Engineer: The target is a DUF3969 family protein from Pseudomonas: MSDIALEVKIFNADEAGRFLAMAAIGLLSSVRAGVIELDEAERLLFSPGVASVFRRKGISSVVCDLVVDCCELEDILALLPDRFDSEVVRLIDAFSEYLTVTAPLDAYSDHAKYR

The starting antibody Fv, numbered sequentially along each chain, is: VH: QVQLVQSGAEVKKPGSSVKVSCKASGYGHSYIGINWVRQAPGQGLEYLGIIFPRRGGTNYNEKFKGRVTITADKSTSTAYMELSSLRSEDTAVYYCARRGDFESRLEGVMSVWGQGTMVTVSS VL: DVVMTQSPLSLPVTLGQPASISCRSSQSLVDDDGNNKLYWFQQRPGQSPRRLIYQASNRSSGVPDRFSGSGSGTDFTLKISRVEAEDVGVYYCMQNIEDTPTFGQGTKLEIK

Computed backbone of the complex, before any changes:
């Protein structure tokens, strides 16, 4: 009848940016480990259309720019295979740095809702 | 579908430099790598290098020993290839090539080509 | 550097007959995912190159099914089952197993 959906609602843009950075690290680490293909990460997060949505929602330009940077990985894998792993590592490090220099909201603020 | 439009033919003297442009018309993406390939008259294809316009990352064929410089202006969706210290054997058609906007990495290796730019080096 | 060697370099063919072009690499073109990083291009007289085959055996969109690619590792073949007049041109193989692609010398296909 109806399709199953999983929704995650995050009402604060800074908290959403941190969530997206964590998700990006997970996807990139999974690509490095060979447990998912790059195409899956692209369908889930690393596309220019998705980055455009994030910008319109007020997500940090740092996160949005890093998502677009991940769009280069497709050509790097195809054309510069010797540099692919180091580029994935660089992007993991960039998302990690974003998390290091930002802070979560305090315990009394809105949090992610799952449904 | 993306089209790559290159600058017009050039005639140059030995020892000078040439800069060829390649503009992605229509919807261009700064995260897609742009390759440069040349072909001397009656000869085969020879790879020069690539640029990723968004971050400016480049990779060059070592054969050209620093004579080739590839740059990009992502705001205009244009890549440039500059070849310095020109010799008569640099006379060739210079091409840019990249993947199409909606092709996967597996499908898209050099699937879209510019029309070519003839560069003639003569005394 | 990966050296790509094509044979023959000149291929006169009668219309309607098959043609076969060989490409051999100095090292394996199989990547960590098992894909052959070998590509075929056609260049008709006066035109830009056109990619025919990607990853050894997959036809590009719009390429007639009379073109087929095969092979793995170091030995690859492009076949045209029935040569037509519009197939005249030069055919190149290219590797991208390394960061710097290299091309074969080209095979000039002509109608006898």
């Amino acid at each position: 009848m109806s399709d199953i959906a999983l929704e995650v609602k995050i009402f604060n843009a800074d908290e959403a940016g941190r969530f997206l950075a964590m998700a990006a690290i997970g996807l990139l680490s999974s690509v490095r480990a060979g447990v998912i293909e790059l195409d899956e990460a692209e369908r889930l997060l690393f596309s220019p259309g998705v980055a455009s949505v994030f910008r319109r929602k007020g997500i940090s330009s740092v996160v949005c720019d890093l998502v677009v940077d991940c769009c280069e990985l497709e050509d790097i894998l195809a054309l510069l295979p010797d540099r692919f792993d180091s580029e994935v590592v660089r992007l993991i490090d960039a998302f990690s740095e974003y998390l290091t220099v930002t802070a979560p909201l305090d315990a009394y603020s809105d949090h992610a809702k799952y449904r | 579908q993306v089209q790559l439009v290159q600058s017009g033919a050039e005639v140059k003297k030995p020892g000078s430099s040439v800069k060829v442009s390649c503009k992605a018309s229509g919807y261009g993406h700064s995260y897609i790598g742009i390759n440069w390939v040349r072909q001397a008259p009656g000869q085969g294809l020879e790879y020069l290098g690539i640029i990723f316009p968004r971050r400016g990352g480049t990779n060059y064929n070592e054969k050209f020993k620093g004579r080739v410089t590839i740059t990009a202006d992502k705001s205009t969706s244009t890549a440039y290839m500059e070849l310095s210290s020109l010799r008569s054997e640099d006379t060739a058609v210079y091409y840019c090539a990249r993947r199409g906007d909606f092709e996967s990495r597996l499908e898209g290796v050099m699937s879209v080509w510019g029309q070519g730019t003839m560069v003639t080096v003569s005394s | 550097d990966v050296v790509m060697t094509q044979s023959p370099l000149s291929l006169p063919v009668t219309l309607g007959q098959p043609a076969s072009i060989s490409c051999r690499s100095s090292q394996s073109l199989v990547d960590d995912d098992g894909n052959n990083k070998l590509y075929w291009f056609q260049q008709r007289p006066g035109q830009s190159p056109r990619r025919l085959i990607y990853q050894a055996s997959n036809r590009s969109s719009g390429v007639p099914d009379r073109f087929s690619g095969s092979g793995s590792g170091t030995d690859f073949t492009l076949k045209i089952s029935r040569v037509e007049a519009e197939d005249v041109g030069v055919y190149y193989c290219m590797q991208n197993i390394e960061d710097t692609p290299t091309f074969g010398q080209g095979t000039k296909l002509e109608i006898k």

Analyst: All structures and binding changes here come from computer predictions, not laboratory measurements.

Engineer: What happens with VH arginine 54 to asparagine?

Analyst: It is predicted to be harmless, without any gain, so the baseline stays. Arginine's salt bridges to target Asp65 and Asp69 give way to hydrogen bonds with Asp69 and Glu72, which may compensate.

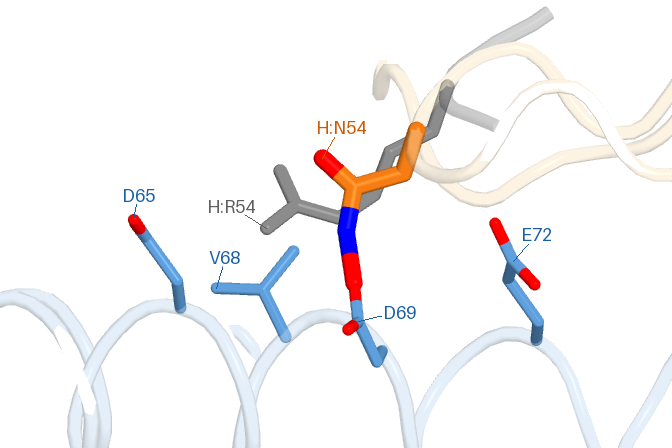
VH arginine 54 to asparagine, with the old side chain gray, the new one orange, and target Asp65, Val68, Asp69 and Glu72 blue. Only one of the repeated predictions is pictured each time, with dashes for its possible hydrogen bonds; the text goes by what most predictions agree on, which may be fewer bonds.

Engineer: And VH glycine 33 to proline?

Analyst: The modelled interaction gets stronger, and proline enters the baseline. Glycine's backbone hydrogen bond to target Asp75 is replaced by packing against Asp75 and Leu79, although VH Tyr31 loses its contacts. The ring may help by adding surface and stiffening the loop.

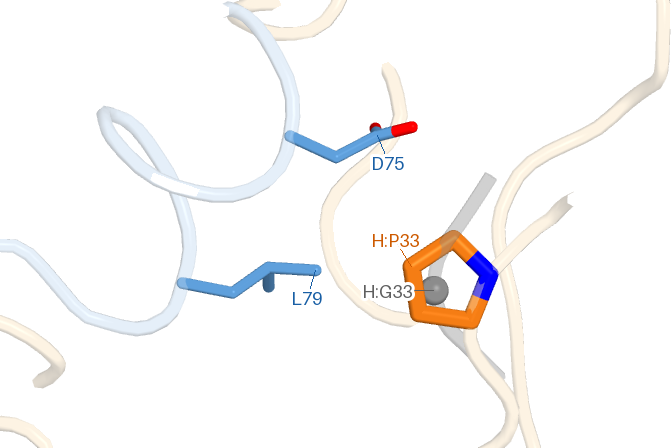
VH glycine 33 to proline, with target Asp75 and Leu79.

Engineer: What about VH arginine 55 to threonine?

Analyst: That variant is inferior by the score. Arginine forms salt bridges with target Asp69, Glu72 and Glu87, despite lying near the positive Arg90. Threonine offers only a hydrogen bond to Glu72.

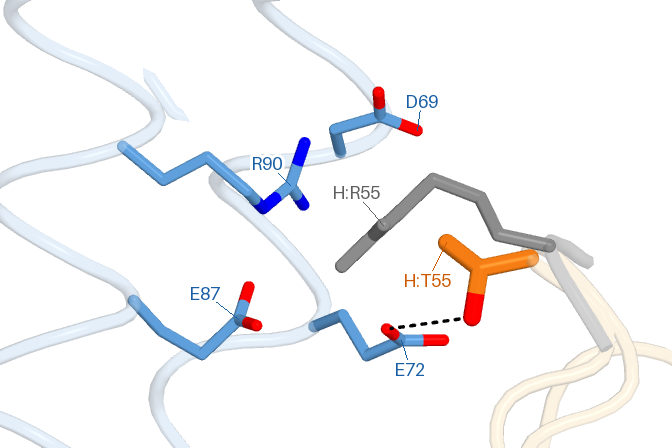
VH arginine 55 to threonine, with target Asp69, Glu72, Glu87 and Arg90.

Engineer: How does VH arginine 105 to isoleucine fare?

Analyst: It is predicted to be very harmful. Arginine in this CDR-H3 position rests against target Glu74. The variant cannot be placed reliably, so its contacts offer no explanation.

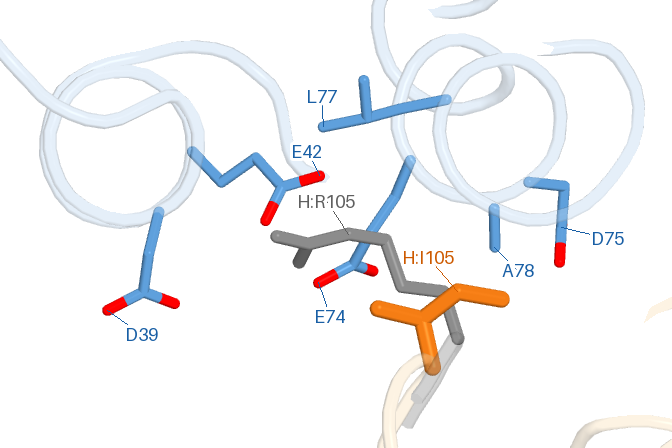
VH arginine 105 to isoleucine, with target Asp39, Glu42, Glu74, Asp75, Leu77 and Ala78.

Engineer: And VH arginine 55 to serine?

Analyst: This is superior by the score and becomes the baseline. The salt bridges go, and serine hydrogen-bonds to target Glu72 through both backbone and side chain. The binder shifts, bringing VH His29 and Tyr31 against target Pro48 while losing some contact with Leu79 and Arg83. Threonine also removes the charge near target Arg90, so serine's smaller size may be what permits this fit.

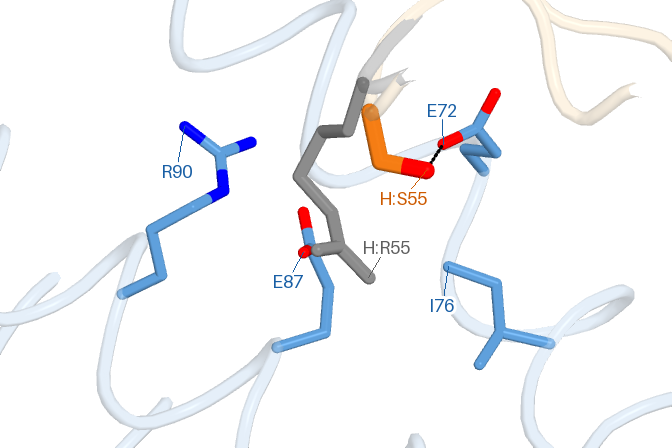
VH arginine 55 to serine, with the old binder overlaid on the new pose beside target Glu72, Ile76, Glu87 and Arg90.

Engineer: What does VH proline 53 to histidine do?

Analyst: It weakens the modelled interaction. Proline only grazes target Glu72, whereas histidine gains a backbone hydrogen bond to it. That does not explain the loss; perhaps proline helps shape CDR-H2.

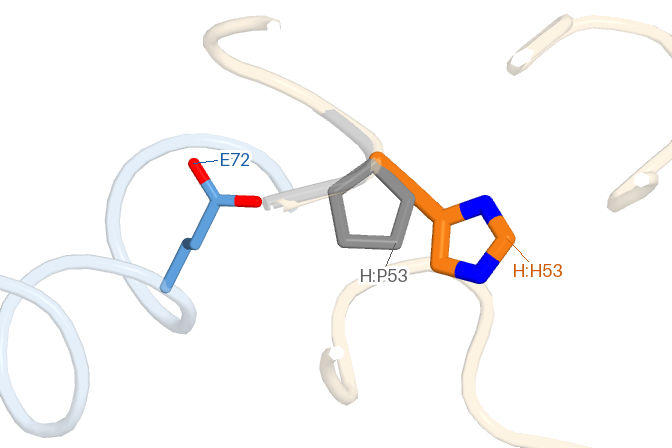
VH proline 53 to histidine, with target Glu72.

Engineer: And VH histidine 29 to alanine?

Analyst: The substitution is predicted to be harmful. Histidine lies against target Pro48, which alanine seems too short to reach. VH Tyr27 picks up that contact, apparently without making up the difference.

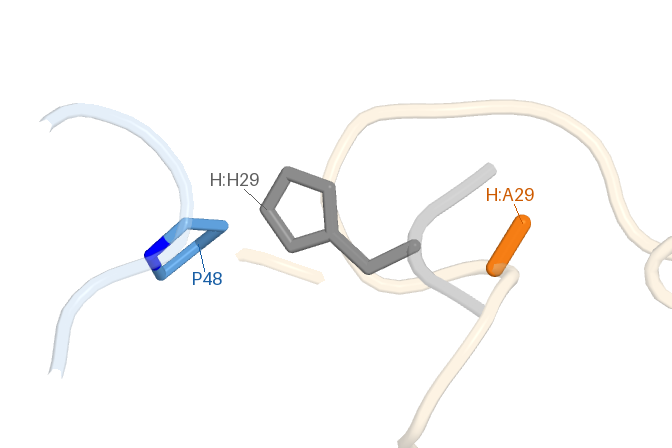
VH histidine 29 to alanine, with target Pro48.

Engineer: What about VH tyrosine 31 to asparagine?

Analyst: It is far inferior by the score. Tyrosine covers target Pro48, Val68, Cys71 and Glu72, while asparagine holds no lasting contact. The binder moves and VH His29 and Arg54 lose contacts too, suggesting that the ring steadies this baseline's pose.

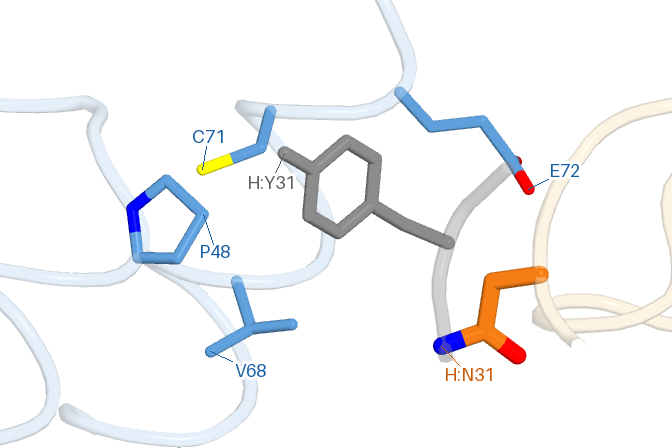
VH tyrosine 31 to asparagine, with target Pro48, Val68, Cys71 and Glu72.

Engineer: And VH arginine 105 to proline?

Analyst: The modelled interaction gets much stronger, and proline is carried forward. In this baseline arginine touches target Asp75 and Ala78; proline keeps both and adds Glu74. VH Leu106 also reaches target Ala78, and VL Asp99 reaches target Leu80. Given isoleucine's result, loop shape is a likelier cause than hydrophobicity alone.

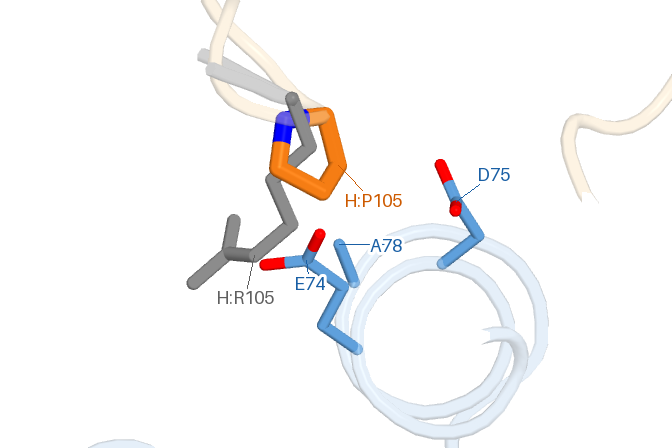
VH arginine 105 to proline, with target Glu74, Asp75 and Ala78.

Engineer: How about VH tyrosine 31 to glutamate?

Analyst: That is predicted to be very harmful. Packing against target Pro48, Cys71 and Glu72 disappears, glutamate finds no stable partner, and VH Arg54 loses its bonds to target Asp65 and Asp69. A negative charge probably suits this acidic surface poorly.

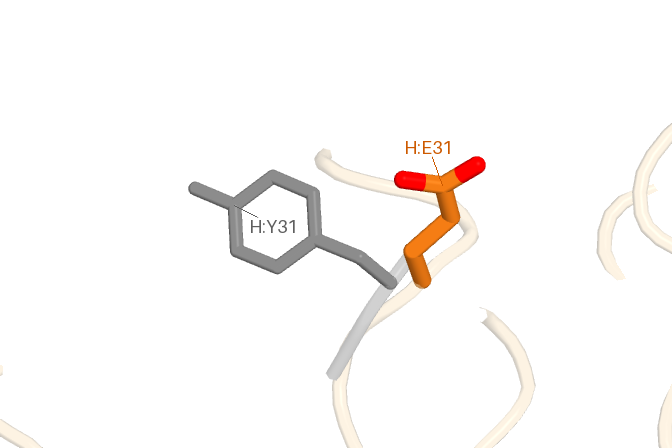
VH tyrosine 31 to glutamate, with the old binder overlaid on the new pose and no target residue near enough to draw.

Engineer: And VH glycine 57 to isoleucine?

Analyst: It is predicted to be helpful and joins the baseline. Glycine hardly reaches target Arg83, whereas isoleucine lies against Arg83 and Glu87, plausibly using the carbon stretches of those charged side chains.

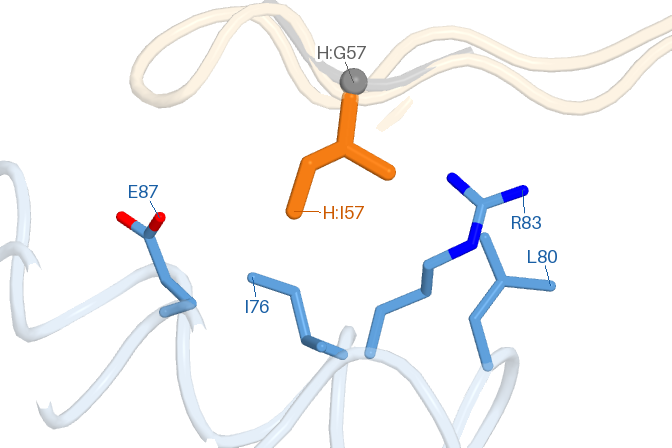
VH glycine 57 to isoleucine, with target Ile76, Leu80, Arg83 and Glu87.

Engineer: What comes of VH serine 30 to arginine?

Analyst: The two are about level by the score, so serine stays. Serine only brushes target Val68, and arginine makes no consistent contact. VH Arg54 loses its hydrogen bond to target Asp65 at no evident cost.

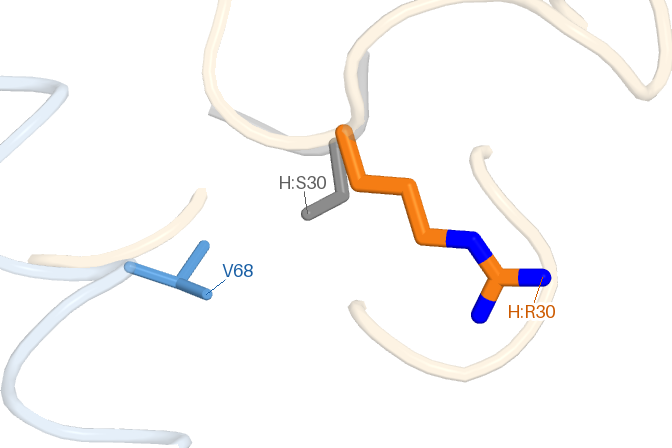
VH serine 30 to arginine, with target Val68.

Engineer: And VH valine 109 to leucine?

Analyst: The modelled interaction is essentially unchanged, and the baseline stands. Valine has no lasting target contact here, and the longer leucine merely skims target Leu79.

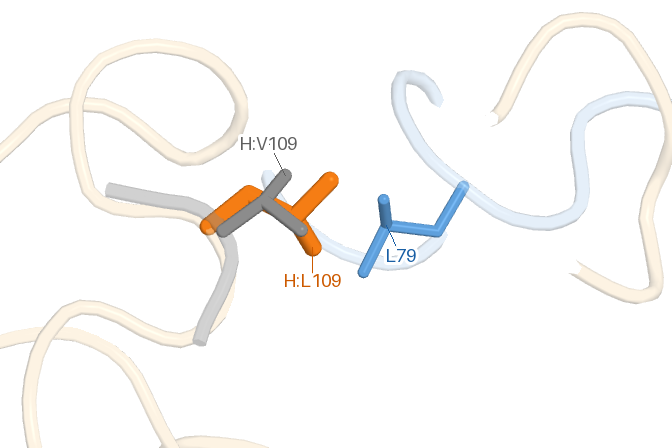
VH valine 109 to leucine, with target Leu79.

Engineer: What about VH serine 55 to histidine?

Analyst: By the score, it is inferior. Histidine adds hydrogen bonds to target Asp69, Glu87 and Arg90, and packing that includes Leu73, Ile76 and Leu91. However, serine's side-chain bond to target Glu72 goes, as does the backbone bond from VH Thr58 to target Arg83. The extra bulk may disturb more than it contributes.

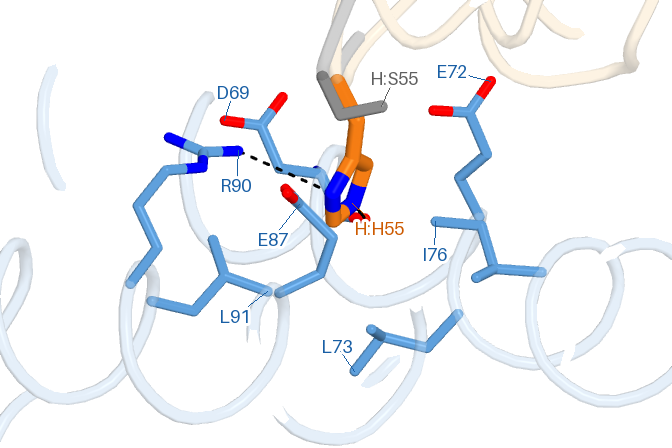
VH serine 55 to histidine, with target Asp69, Glu72, Leu73, Ile76, Glu87, Arg90 and Leu91.

Engineer: And VH tyrosine 31 to asparagine on the current baseline?

Analyst: This time it is predicted to be harmless, though tyrosine is retained. Asparagine keeps contact with target Cys71 but gives up Pro48 and Glu72. VH Pro105 and Ile57, both added since the earlier comparison, may make the pose less dependent on the ring.

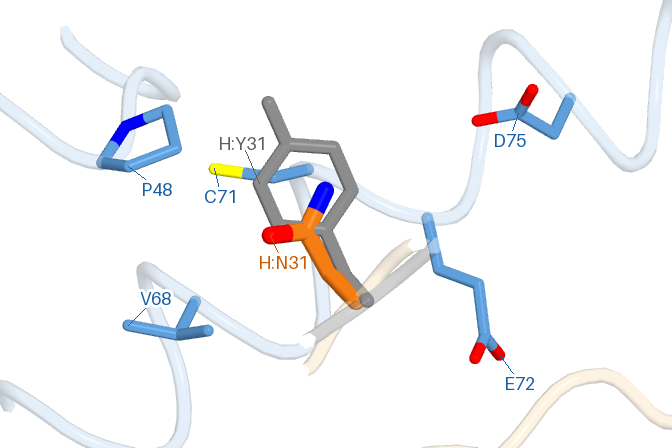
VH tyrosine 31 to asparagine, with target Pro48, Val68, Cys71, Glu72 and Asp75.

Engineer: How does VH asparagine 59 to tyrosine compare?

Analyst: It is about equal by the score and is not adopted. Either side chain rests against target Leu80, and the ring finds no additional partner.

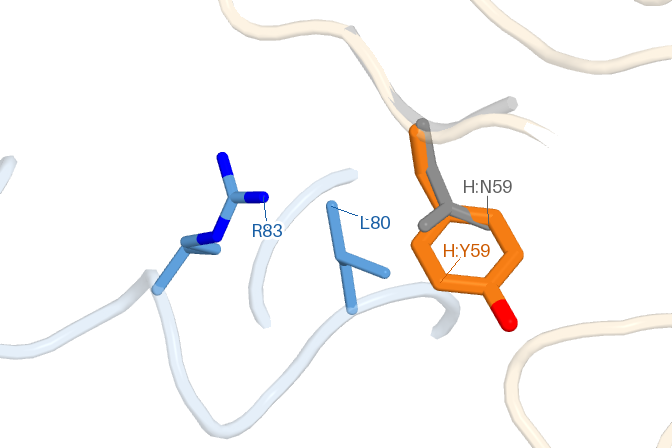
VH asparagine 59 to tyrosine, with target Leu80 and Arg83.

Engineer: And VH serine 55 to asparagine?

Analyst: The modelled interaction gets much weaker. Asparagine keeps a side-chain hydrogen bond to target Glu72 but, like threonine, lacks the backbone one. That may contribute, though the contacts do not fully explain so large a drop.

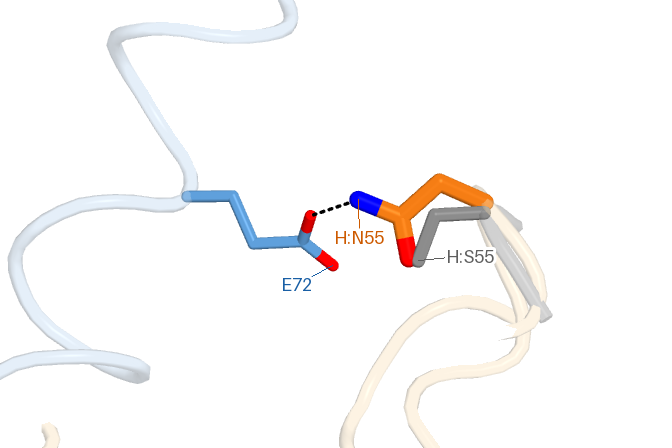
VH serine 55 to asparagine, with the old binder overlaid on the new pose beside target Glu72.

Engineer: Which variant is best overall?

Analyst: The one combining VH glycine 33 to proline, arginine 55 to serine, glycine 57 to isoleucine and arginine 105 to proline. It is far superior to the start by the score, with a confidently predicted interface.

Its sequence is: VH: QVQLVQSGAEVKKPGSSVKVSCKASGYGHSYIPINWVRQAPGQGLEYLGIIFPRSGITNYNEKFKGRVTITADKSTSTAYMELSSLRSEDTAVYYCARRGDFESPLEGVMSVWGQGTMVTVSS VL: DVVMTQSPLSLPVTLGQPASISCRSSQSLVDDDGNNKLYWFQQRPGQSPRRLIYQASNRSSGVPDRFSGSGSGTDFTLKISRVEAEDVGVYYCMQNIEDTPTFGQGTKLEIK

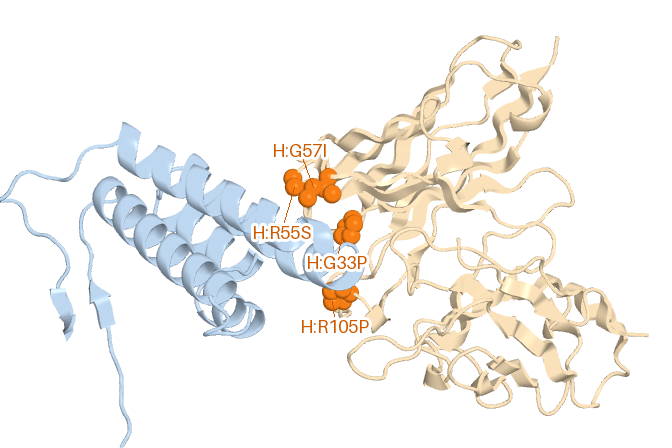
The whole final complex, with the target pale blue, the binder pale orange and side chains that differ from the start as orange spheres.

Engineer: What does this target want from a binder?

Analyst: The predictions favor VH loops that fit closely against its acidic helical surface. They prefer proline at VH 33 and 105 beside target Asp75, a small serine at VH 55 bonding to target Glu72, and a nonpolar isoleucine at VH 57 against target Arg83 and Glu87. VH Phe52 covers target Ile76, Leu79 and Leu80, and VH Arg99 pairs with target Glu74 and Asp75, although no variant tests either. Tyrosine is the safer choice at VH 31, and VH His29 and Pro53 are worth keeping, while VH 30, 54, 59 and 109 tolerate the substitutions tried.

Within VH, the predictions argue against glutamate at 31, isoleucine at 105, and threonine, histidine or asparagine at 55. Even on this acidic target, neither positive charge nor additional contacts guarantee stronger predicted binding.